# A minibinder against a nuclear transport factor 2 family protein

The target was a nuclear transport factor 2 family protein from Bacteroidota.

Target sequence: METIAMDKRAQTLDDFFARYEARFNDAITGQETNVDETADAFAEQFIEASPRGVIAGANDARFRDVIPQGWEFYQKIGVQSMNIRSKDIIMLDEMHAMVRVQWNCAFTRRDNSKGDISFEVIYMVQLRKEGPKIFAYVTGDEHKALSEEGLI

Starting binder sequence: SEENYTEKLIKLFMGGGISQYLYLVSKGDPDIMKENMEKINNLPESASYEEIFKVVMDIIKRVE

Folding the sequences together gives this model.
């Protein structure tokens, strides 16, 4: 019976990230936007950690106002899709998980040539009765990545 | 020029998205957030990805 409960939690998180991926792709391809569902993927407060530091945010009206601006920006720079290549779900306790997600971003350049880039995001997720909530995420070292590409 | 400014922009915002990043670096100052988004949104549709990248880098440097 405990195996069934763990399978349910893993399936819930798998479905959560599948919907997160789908909402992003629907928005950047101009098909459908759902700001409320996008914001609802996040807890009331959340933390971004990166080589630039640690920043706290609030899931408030200002956060919701900027979500569509992010989609519009990705369209402006030629992003075509943002797809999950793989994910690794690690349950920390009965209601908390760490999810390592390998993203692939496909894009076009101004000359219509194509490219893609892969990167990892580590999400901290709390399982709630109303659904999972991201309460923190860790991003890669963009300064190091830019240096390795010779961009800085 | 064969630099890929789209790749540069994606690497700058890995996992967070530009709107989430700009919101977070504004740290609850709505005037700064509005000003930053206006700089990006006021670029003409014909703006090159290099021009967009330069505006984003200016925003990041000024807020940091």
């Amino acid at each position: 019976m405990e195996t069934i409960a763990m399978d349910k939690r893993a399936q819930t998180l798998d479905d959560f990230f599948a919907r997160y991926e789908a909402r992003f792709n629907d928005a950047i391809t101009g098909q459908e936007t759902n700001v409320d569902e996008t914001a609802d993927a996040f807890a009331e407060q959340f933390i971004e950690a990166s080589p630039r530091g640690v920043i706290a945010g609030a899931n408030d009206a200002r956060f919701r106002d900027v979500i569509p601006q992010g989609w519009e920006f990705y369209q402006k720079i030629g992003v075509q899709s943002m797809n999950i290549r793989s994910k690794d779900i690690i349950m920390l306790d009965e209601m908390h998980a760490m999810v390592r997600v390998q993203w692939n971003c496909a894009f076009t350049r101004r000359d219509n040539s194509k490219g893609d880039i892969s990167f990892e995001v580590i999400y901290m997720v709390q399982l709630r009765k109303e659904g999972p909530k991201i309460f923190a995420y860790v991003t890669g070292d963009e300064h190091k990545a830019l240096s390795e590409e010779g961009l800085i | 020029s064969e630099e890929n400014y789209t790749e540069k922009l994606i690497k700058l915002f890995m996992g967070g998205g530009i709107s989430q990043y700009l919101y977070l670096v504004s740290k609850g100052d709505p005037d700064i957030m509005k000003e930053n988004m206006e700089k990006i949104n006021n670029l003409p549709e014909s703006a090159s990805y290099e021009e967009i990248f330069k505006v984003v880098m200016d925003i990041i440097k000024r807020v940091e």

All structures and effects on binding are computed predictions, untested by experiment.

## Gln20→Phe + Glu45→Asn

Benchmarked against the starting design, the Gln20→Phe + Glu45→Asn variant ranked higher for predicted binding. Binder Gln20, in helix 2, had rested against target Phe63, whereas Phe20 kept no consistent contact. Binder loop position 45 only grazed target Arg110 with either side chain. Elsewhere, binder Ile60 reached target Leu151. These contacts did not clearly explain the gain or assign it to either replacement. The pair was carried into the template, the best design so far and the basis for the next variant.

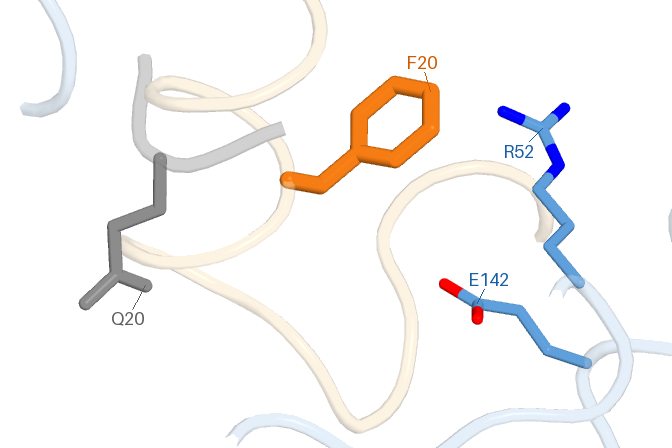
Gln20→Phe near target Arg52 and Glu142, with the old binder overlaid on the new pose, the old side chain gray, the new one orange and target residues blue. Each close-up shows one of several predicted models, with close polar atoms joined by dashes; the discussion ignores those that don't recur across predictions.

## Phe13→Tyr

I'd call Phe13→Tyr a heavy loser for predicted binding to the target. At the end of binder helix 1, Phe13 had only brushed target Tyr74 and Glu142. With a hydroxyl added to the ring, the binder could not be placed reliably, leaving no contacts to explain the loss. The template kept Phe13.

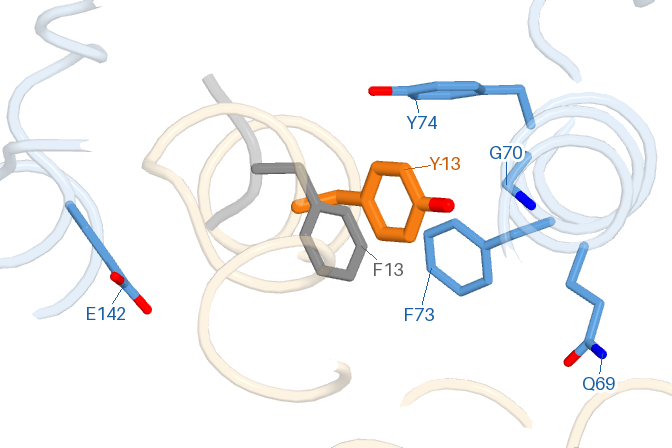
Phe13→Tyr with target Gln69, Gly70, Phe73, Tyr74 and Glu142.

## Tyr23→Arg + Ser48→Ala

The predicted change in binding for Tyr23→Arg + Ser48→Ala was a large decrease. In the template, binder Tyr23 in helix 2 had no stable partner on the target, and binder Ser48, in a loop, lay at the fringe of target Arg110. The variant's position on the target was uncertain, and neither replacement could be blamed individually. Both were dropped.

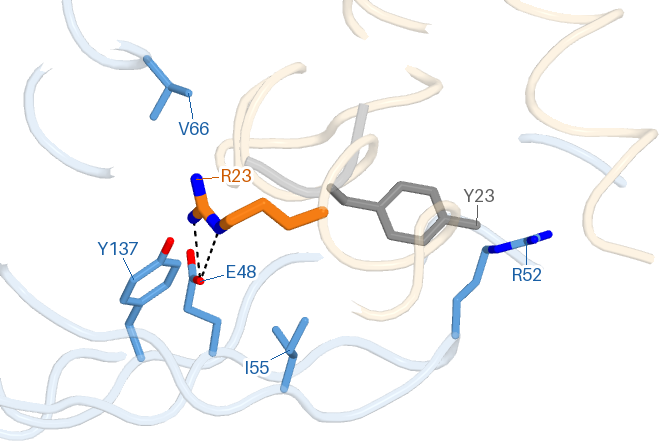
Tyr23→Arg with target Glu48, Arg52, Ile55, Val66 and Tyr137.

## Ser19→Arg

Due to Ser19→Arg, the modelled interaction was undermined. Binder Ser19, in helix 2, had made no persistent target contact in the template, and the arginine variant gave no trustworthy pose. A long, charged side chain may have been hard to accommodate where a small one had sat, but no contacts could confirm this. Ser19 stayed.

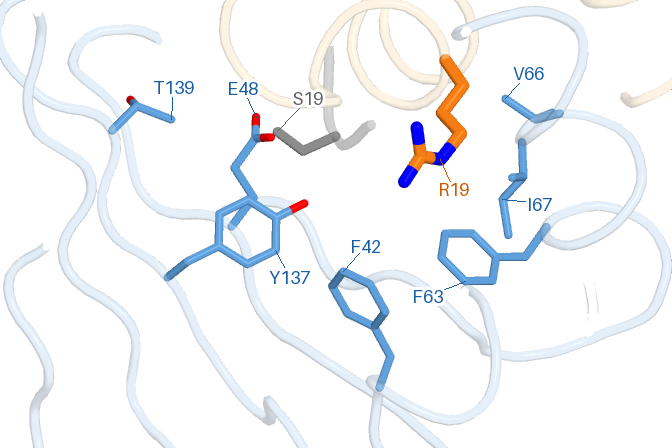
Ser19→Arg overlaid on the earlier pose, with target Phe42, Glu48, Phe63, Val66 and Tyr137.

## Tyr23→Trp

The Tyr23→Trp replacement reduced predicted affinity for the target. Binder Tyr23 had lacked a lasting target contact, yet enlarging its ring left the binder's placement in doubt. Both variants that altered this position had now fared worse, so tyrosine may have served the binder's own structure, although that remained an inference. It was retained.

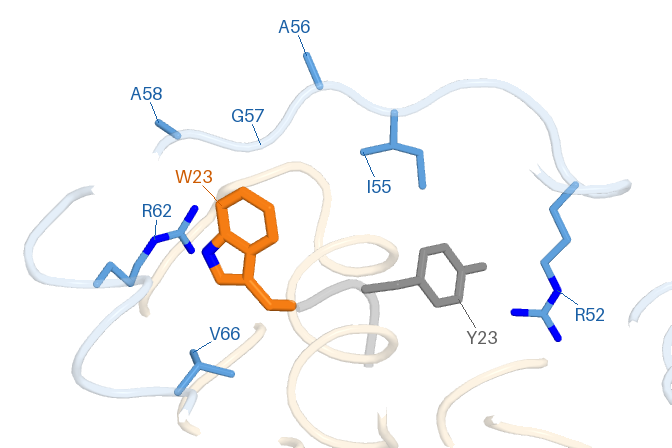
Tyr23→Trp overlaid on the earlier pose, with target Arg52, Ile55, Arg62 and Val66.

## Met33→Ala

Compared with the template, the Met33→Ala variant ranked higher for predicted binding. Met33, in binder helix 3, had lain against target Arg62 and Val66, while alanine only skimmed target Gln69.

The binder also shifted on the target. Its Phe13 gained a backbone hydrogen bond to target Tyr74, its Asp31 formed a salt bridge with target Arg62, and its Asn41 met target Glu72. Binder Phe53, Val56 and Ile60 lost contacts with target Glu149, Phe73 and Leu151, respectively. Removing the long side chain probably allowed a better seating overall. Ala33 entered the template.

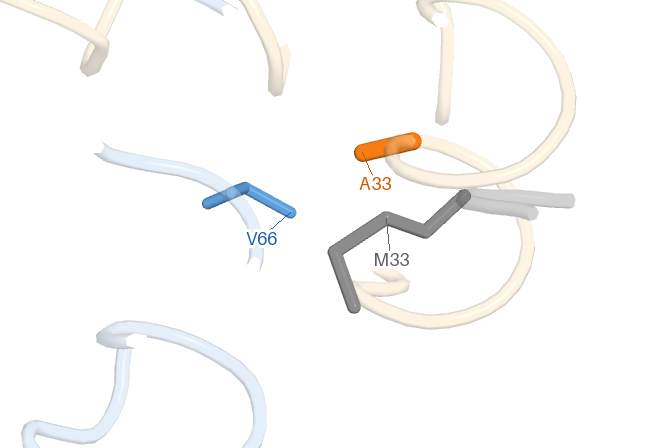
Met33→Ala beside target Val66, with the old binder overlaid on the new pose.

## Gly16→Pro

I'd call Gly16→Pro a loser for modelled binding. Gly16, in the loop between binder helices 1 and 2, had lightly touched target Tyr20 and Val121; proline made similarly faint contact with target Tyr20 and Phe24. Binder Phe53 lost target Leu151, and binder Glu64 lost its salt bridge to target Arg52. Proline restricts the backbone far more than glycine, which may have disturbed the turn. Gly16 was kept.

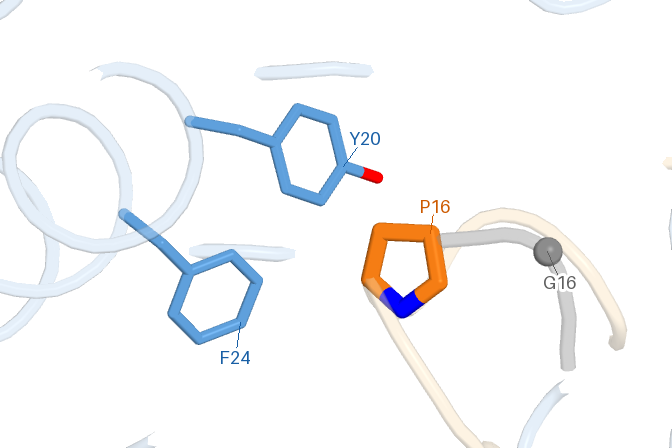
Gly16→Pro near target Tyr20 and Phe24, with the old binder overlaid on the new pose.

## Ala33→Thr

For Ala33→Thr, the computed change in binding was a decrease. Threonine gave up alanine's marginal contact with target Gln69 and found no regular partner, while binder Tyr49 lost a hydrogen bond to the backbone of target Gly78. Alanine had now outperformed both methionine and threonine, suggesting that a small, helix-favoring residue suited this site. The template was unchanged.

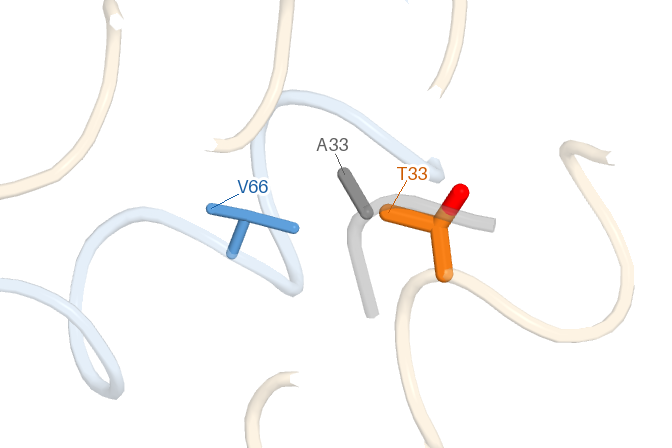
Ala33→Thr beside target Val66.

## Tyr49→Asp

With Tyr49→Asp, the predicted interaction was reinforced. In binder helix 4, Tyr49 had hydrogen-bonded to the backbone of target Ile77 and Gly78 and leaned on target Ile77, Arg109 and Arg110. Aspartate kept only the packing with Ile77 but formed a salt bridge to Arg110. Next to these arginines, a negative charge was apparently worth more than a large ring.

Binder Tyr21 also gained target Arg62 and Phe63, and binder Glu38 hydrogen-bonded to target Gln69. Binder Asn41 lost target Glu72, and the bridge from binder Glu64 to target Arg52 was lost. Asp49 was carried forward.

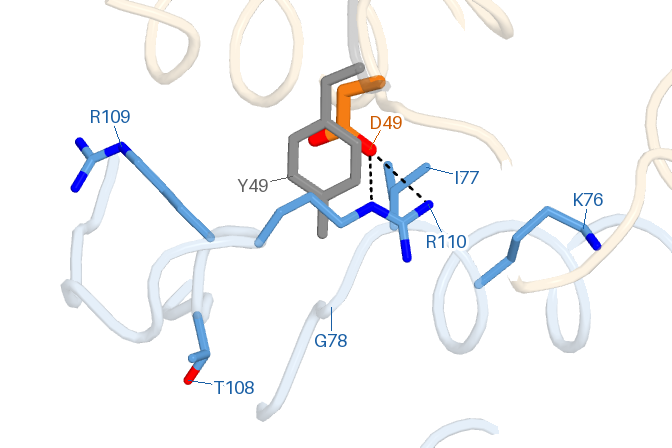
Tyr49→Asp with target Lys76, Ile77, Gly78, Arg109 and Arg110.

## Ile10→Ser + Leu43→Tyr

The Ile10→Ser + Leu43→Tyr replacements reduced expected affinity for the target. Ile10, in binder helix 1, had nestled among target Val79, Cys105, Phe107 and Ile117. Serine preserved the backbone hydrogen bond to target Tyr74 but none of that packing. Binder loop position 43 kept its backbone bond to target Lys76, while binder Glu3 lost target Arg109. Emptying the hydrophobic pocket was the likelier cause, though neither change was tested alone. Both were discarded.

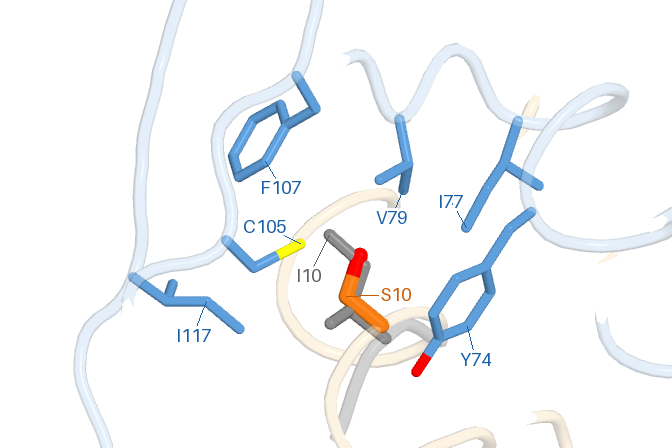
Ile10→Ser with target Tyr74, Val79, Cys105, Phe107 and Ile117.

## Phe13→Tyr

Measured against the template in the models, the Phe13→Tyr variant ranked higher for predicted binding. Binder Phe13 by now lay against target Phe73 and made a backbone hydrogen bond to target Tyr74. Tyrosine kept both and added packing against Tyr74. Binder Lys34 and Lys61 gained target Val66 and Leu151, respectively. Binder Glu38 switched to a backbone hydrogen bond with target Gln69, and binder Asn45 lost its bond to target Lys76.

The same replacement had fared badly earlier, so the intervening changes, perhaps the shift accompanying Ala33, seemed to have made room for it. Tyr13 joined the template.

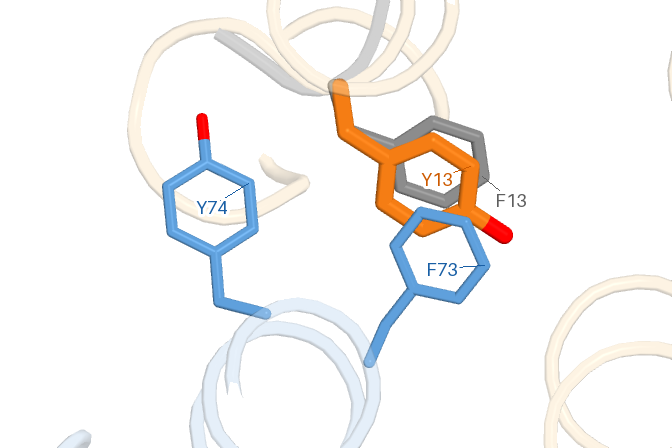
Phe13→Tyr with target Phe73 and Tyr74.

## Ile18→Val + Ile40→Leu

I'd call Ile18→Val + Ile40→Leu a heavy loser for predicted binding. In binder helix 2, Ile18 had spanned target Phe42 and Phe63, but the shorter valine reached only Phe63. In binder helix 3, Ile40 had rested on target Phe73, whereas leucine merely brushed target Lys76.

New hydrogen bonds from binder Ser19 and Asn45 to target Glu142 and Lys76 did not compensate, and binder Lys34, Asn41 and Lys61 also lost contacts. Both replacements were conservative, so exact side-chain shape probably mattered at one or both aromatic patches. The isoleucines stayed.

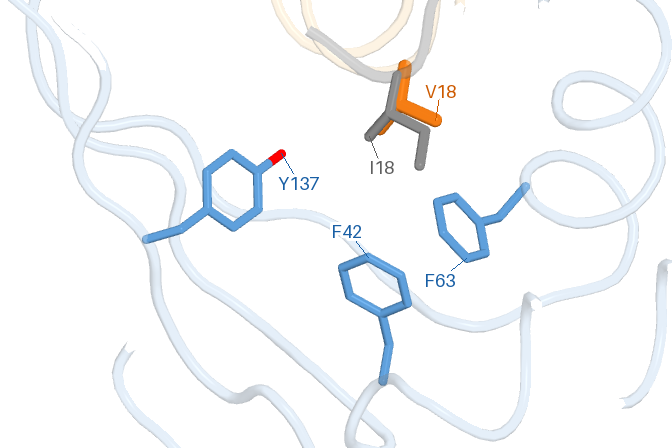
Ile18→Val with target Phe42, Phe63 and Tyr137.

## Pro30→Ala

The predicted change in binding for Pro30→Ala was essentially none. Early in binder helix 3, both residues sat against target Arg62, suggesting that this contact did not need the proline ring. Binder Lys8 gained target Glu149 as binder Lys61 lost target Leu151. The template kept Pro30.

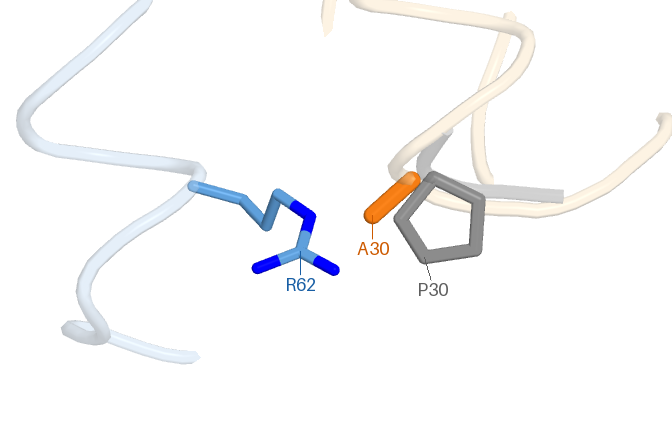
Pro30→Ala beside target Arg62.

## Met14→Leu + Ala47→Phe

Due to Met14→Leu + Ala47→Phe, the modelled interaction was strengthened. In the loop after binder helix 1, leucine maintained methionine's contact with target Phe119 and added target Thr139. Binder loop position 47 kept its backbone hydrogen bond to target Arg110, with no evident target contact for the new ring. Binder Lys8 gained target Leu146, and binder Glu38 packed and hydrogen-bonded with target Gln69, while binder Lys61 lost target Leu151. The two replacements were carried forward together, their shares of the gain unresolved.

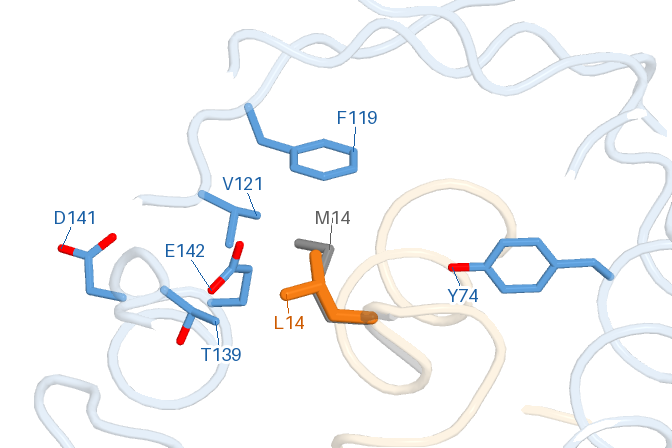
Met14→Leu with target Tyr74, Phe119, Val121, Thr139 and Glu142.

## Pro30→Ala

On the updated template, the Pro30→Ala replacement was about neutral for predicted affinity. Alanine again preserved the contact with target Arg62. Binder Lys61 regained target Leu151, while binder Lys8 and Phe53 lost target Leu146. These peripheral contacts seemed to come and go with little net effect. Pro30 remained.

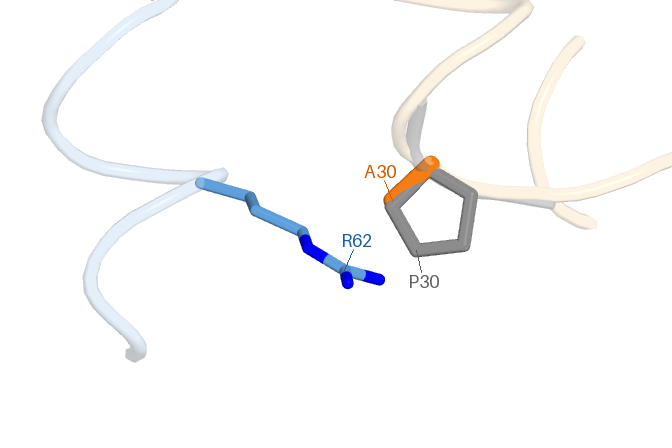
Pro30→Ala next to target Arg62.

## Tyr21→His

Benchmarked against the template, the Tyr21→His variant ranked far lower for predicted binding. Tyr21, in binder helix 2, had covered target Arg62, Phe63 and Val66. The smaller, more polar histidine ring lost Phe63. Binder Lys34 and Glu38 also lost packing against target Val66 and Gln69, and binder Asn45 lost its hydrogen bond to target Lys76. A larger aromatic ring appeared necessary to span this patch, and Tyr21 was retained.

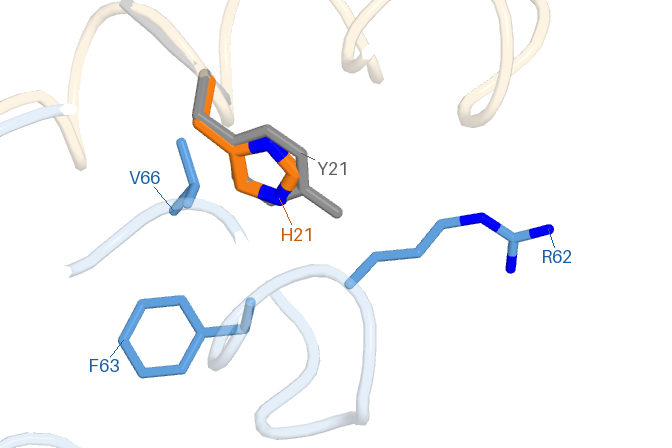
Tyr21→His with target Arg62, Phe63 and Val66.

## Leu14→Met

I'd call Leu14→Met roughly neutral for predicted binding. Methionine held on to target Phe119 but not target Thr139, and binder Ser19 gained a hydrogen bond to target Arg52. Because this reversal cost little, Phe47 was the likelier source of the earlier paired gain, although its backbone contact did not explain why. The template kept Leu14.

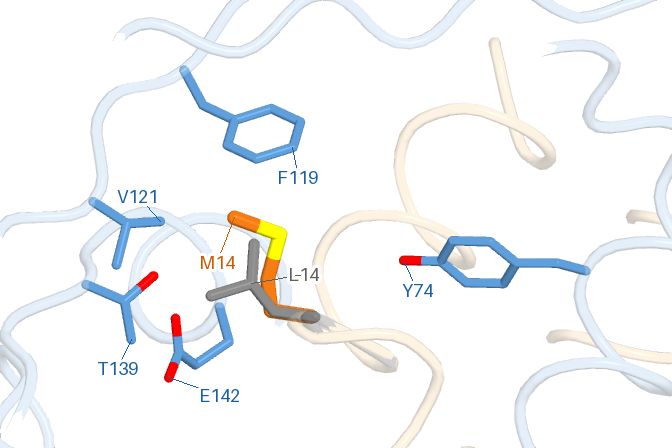
Leu14→Met with target Tyr74, Phe119, Val121, Thr139 and Glu142.

## Ile18→Gln

For Ile18→Gln, the computed change in binding was a large decrease. Like valine before it, glutamine kept target Phe63 but lost target Phe42. Binder Tyr21 lost Phe63, and binder Lys8 and Lys34 lost target Leu146 and Asp65. New contacts from binder Met37, Asn41 and Phe53 did not make up the difference. This single replacement showed that position 18 mattered in its own right, probably needing a nonpolar side chain that reached both target rings. Ile18 stayed.

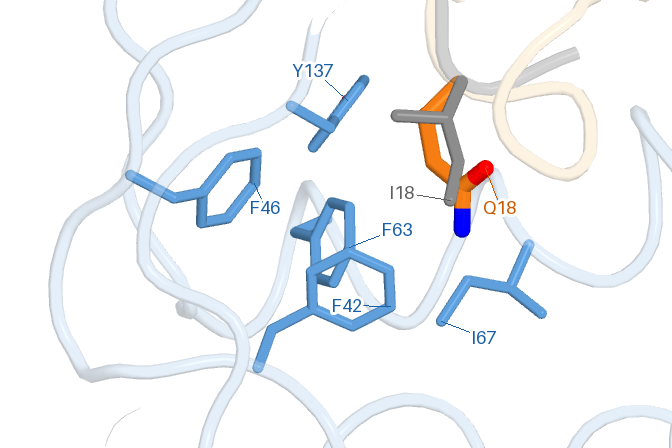
Ile18→Gln with target Phe42, Phe46, Phe63, Ile67 and Tyr137.

## Met37→Gly

With Met37→Gly, the predicted interaction was severely undermined. Met37, in binder helix 3, had pressed against target Val66, whereas glycine hardly reached target Gln69. The binder moved, losing the backbone hydrogen bond from its Ile10 to target Tyr74 and the contacts of its Lys8 and Tyr21 with target Leu146 and Phe63. Glycine probably both removed a hydrophobic support and loosened the helix. Met37 was kept.

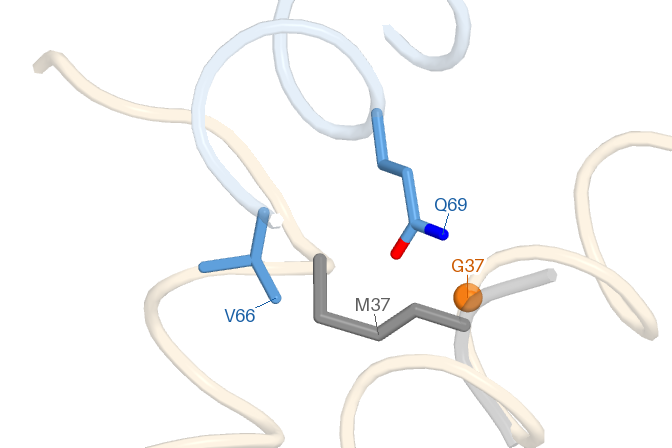
Met37→Gly with target Val66 and Gln69.

## The final design and the target's preferences

The best design carried Phe13→Tyr + Met14→Leu + Gln20→Phe + Met33→Ala + Glu45→Asn + Ala47→Phe + Tyr49→Asp. It ranked far above the start for predicted binding, with a confidently modelled interface.

Final binder sequence: SEENYTEKLIKLYLGGGISFYLYLVSKGDPDIAKENMEKINNLPNSFSDEEIFKVVMDIIKRVE

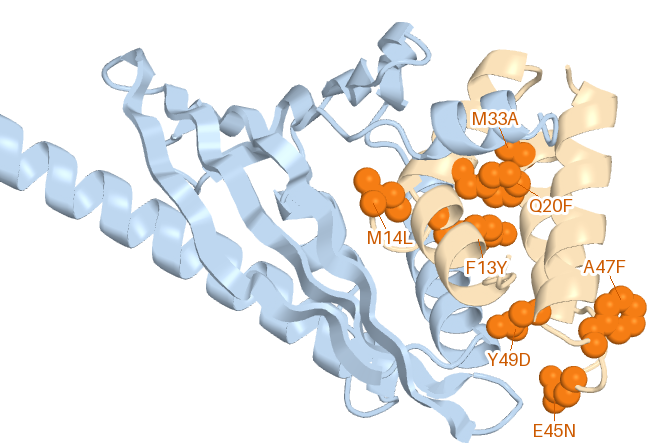
The final complex, with the target pale blue, the binder pale orange and side chains that differ from the start as orange spheres.

The predictions favored well-fitted hydrophobic and aromatic side chains at the center of the interface. The clearest cases were binder Ile18 against target Phe42 and Phe63, Tyr21 across target Arg62, Phe63 and Val66, and Met37 on target Val66. Binder Ile10, in the pocket of target Val79, Cys105, Phe107 and Ile117, and Ile40, on target Phe73, also appeared important, though each was changed only in a pair. Binder Tyr13 suited target Phe73 and Tyr74, but only in the later template. Either leucine or methionine served at binder position 14, against target Phe119.

Around this core, the models favored acidic binder residues facing target arginines: Asp49 at Arg110 and, less directly supported, Asp31 at Arg62. They preferred alanine at binder position 33 and accepted proline or alanine at 30. They argued against smaller or more polar residues at the hydrophobic anchors, proline at binder position 16, arginine at 19, and the replacements tried for Tyr23.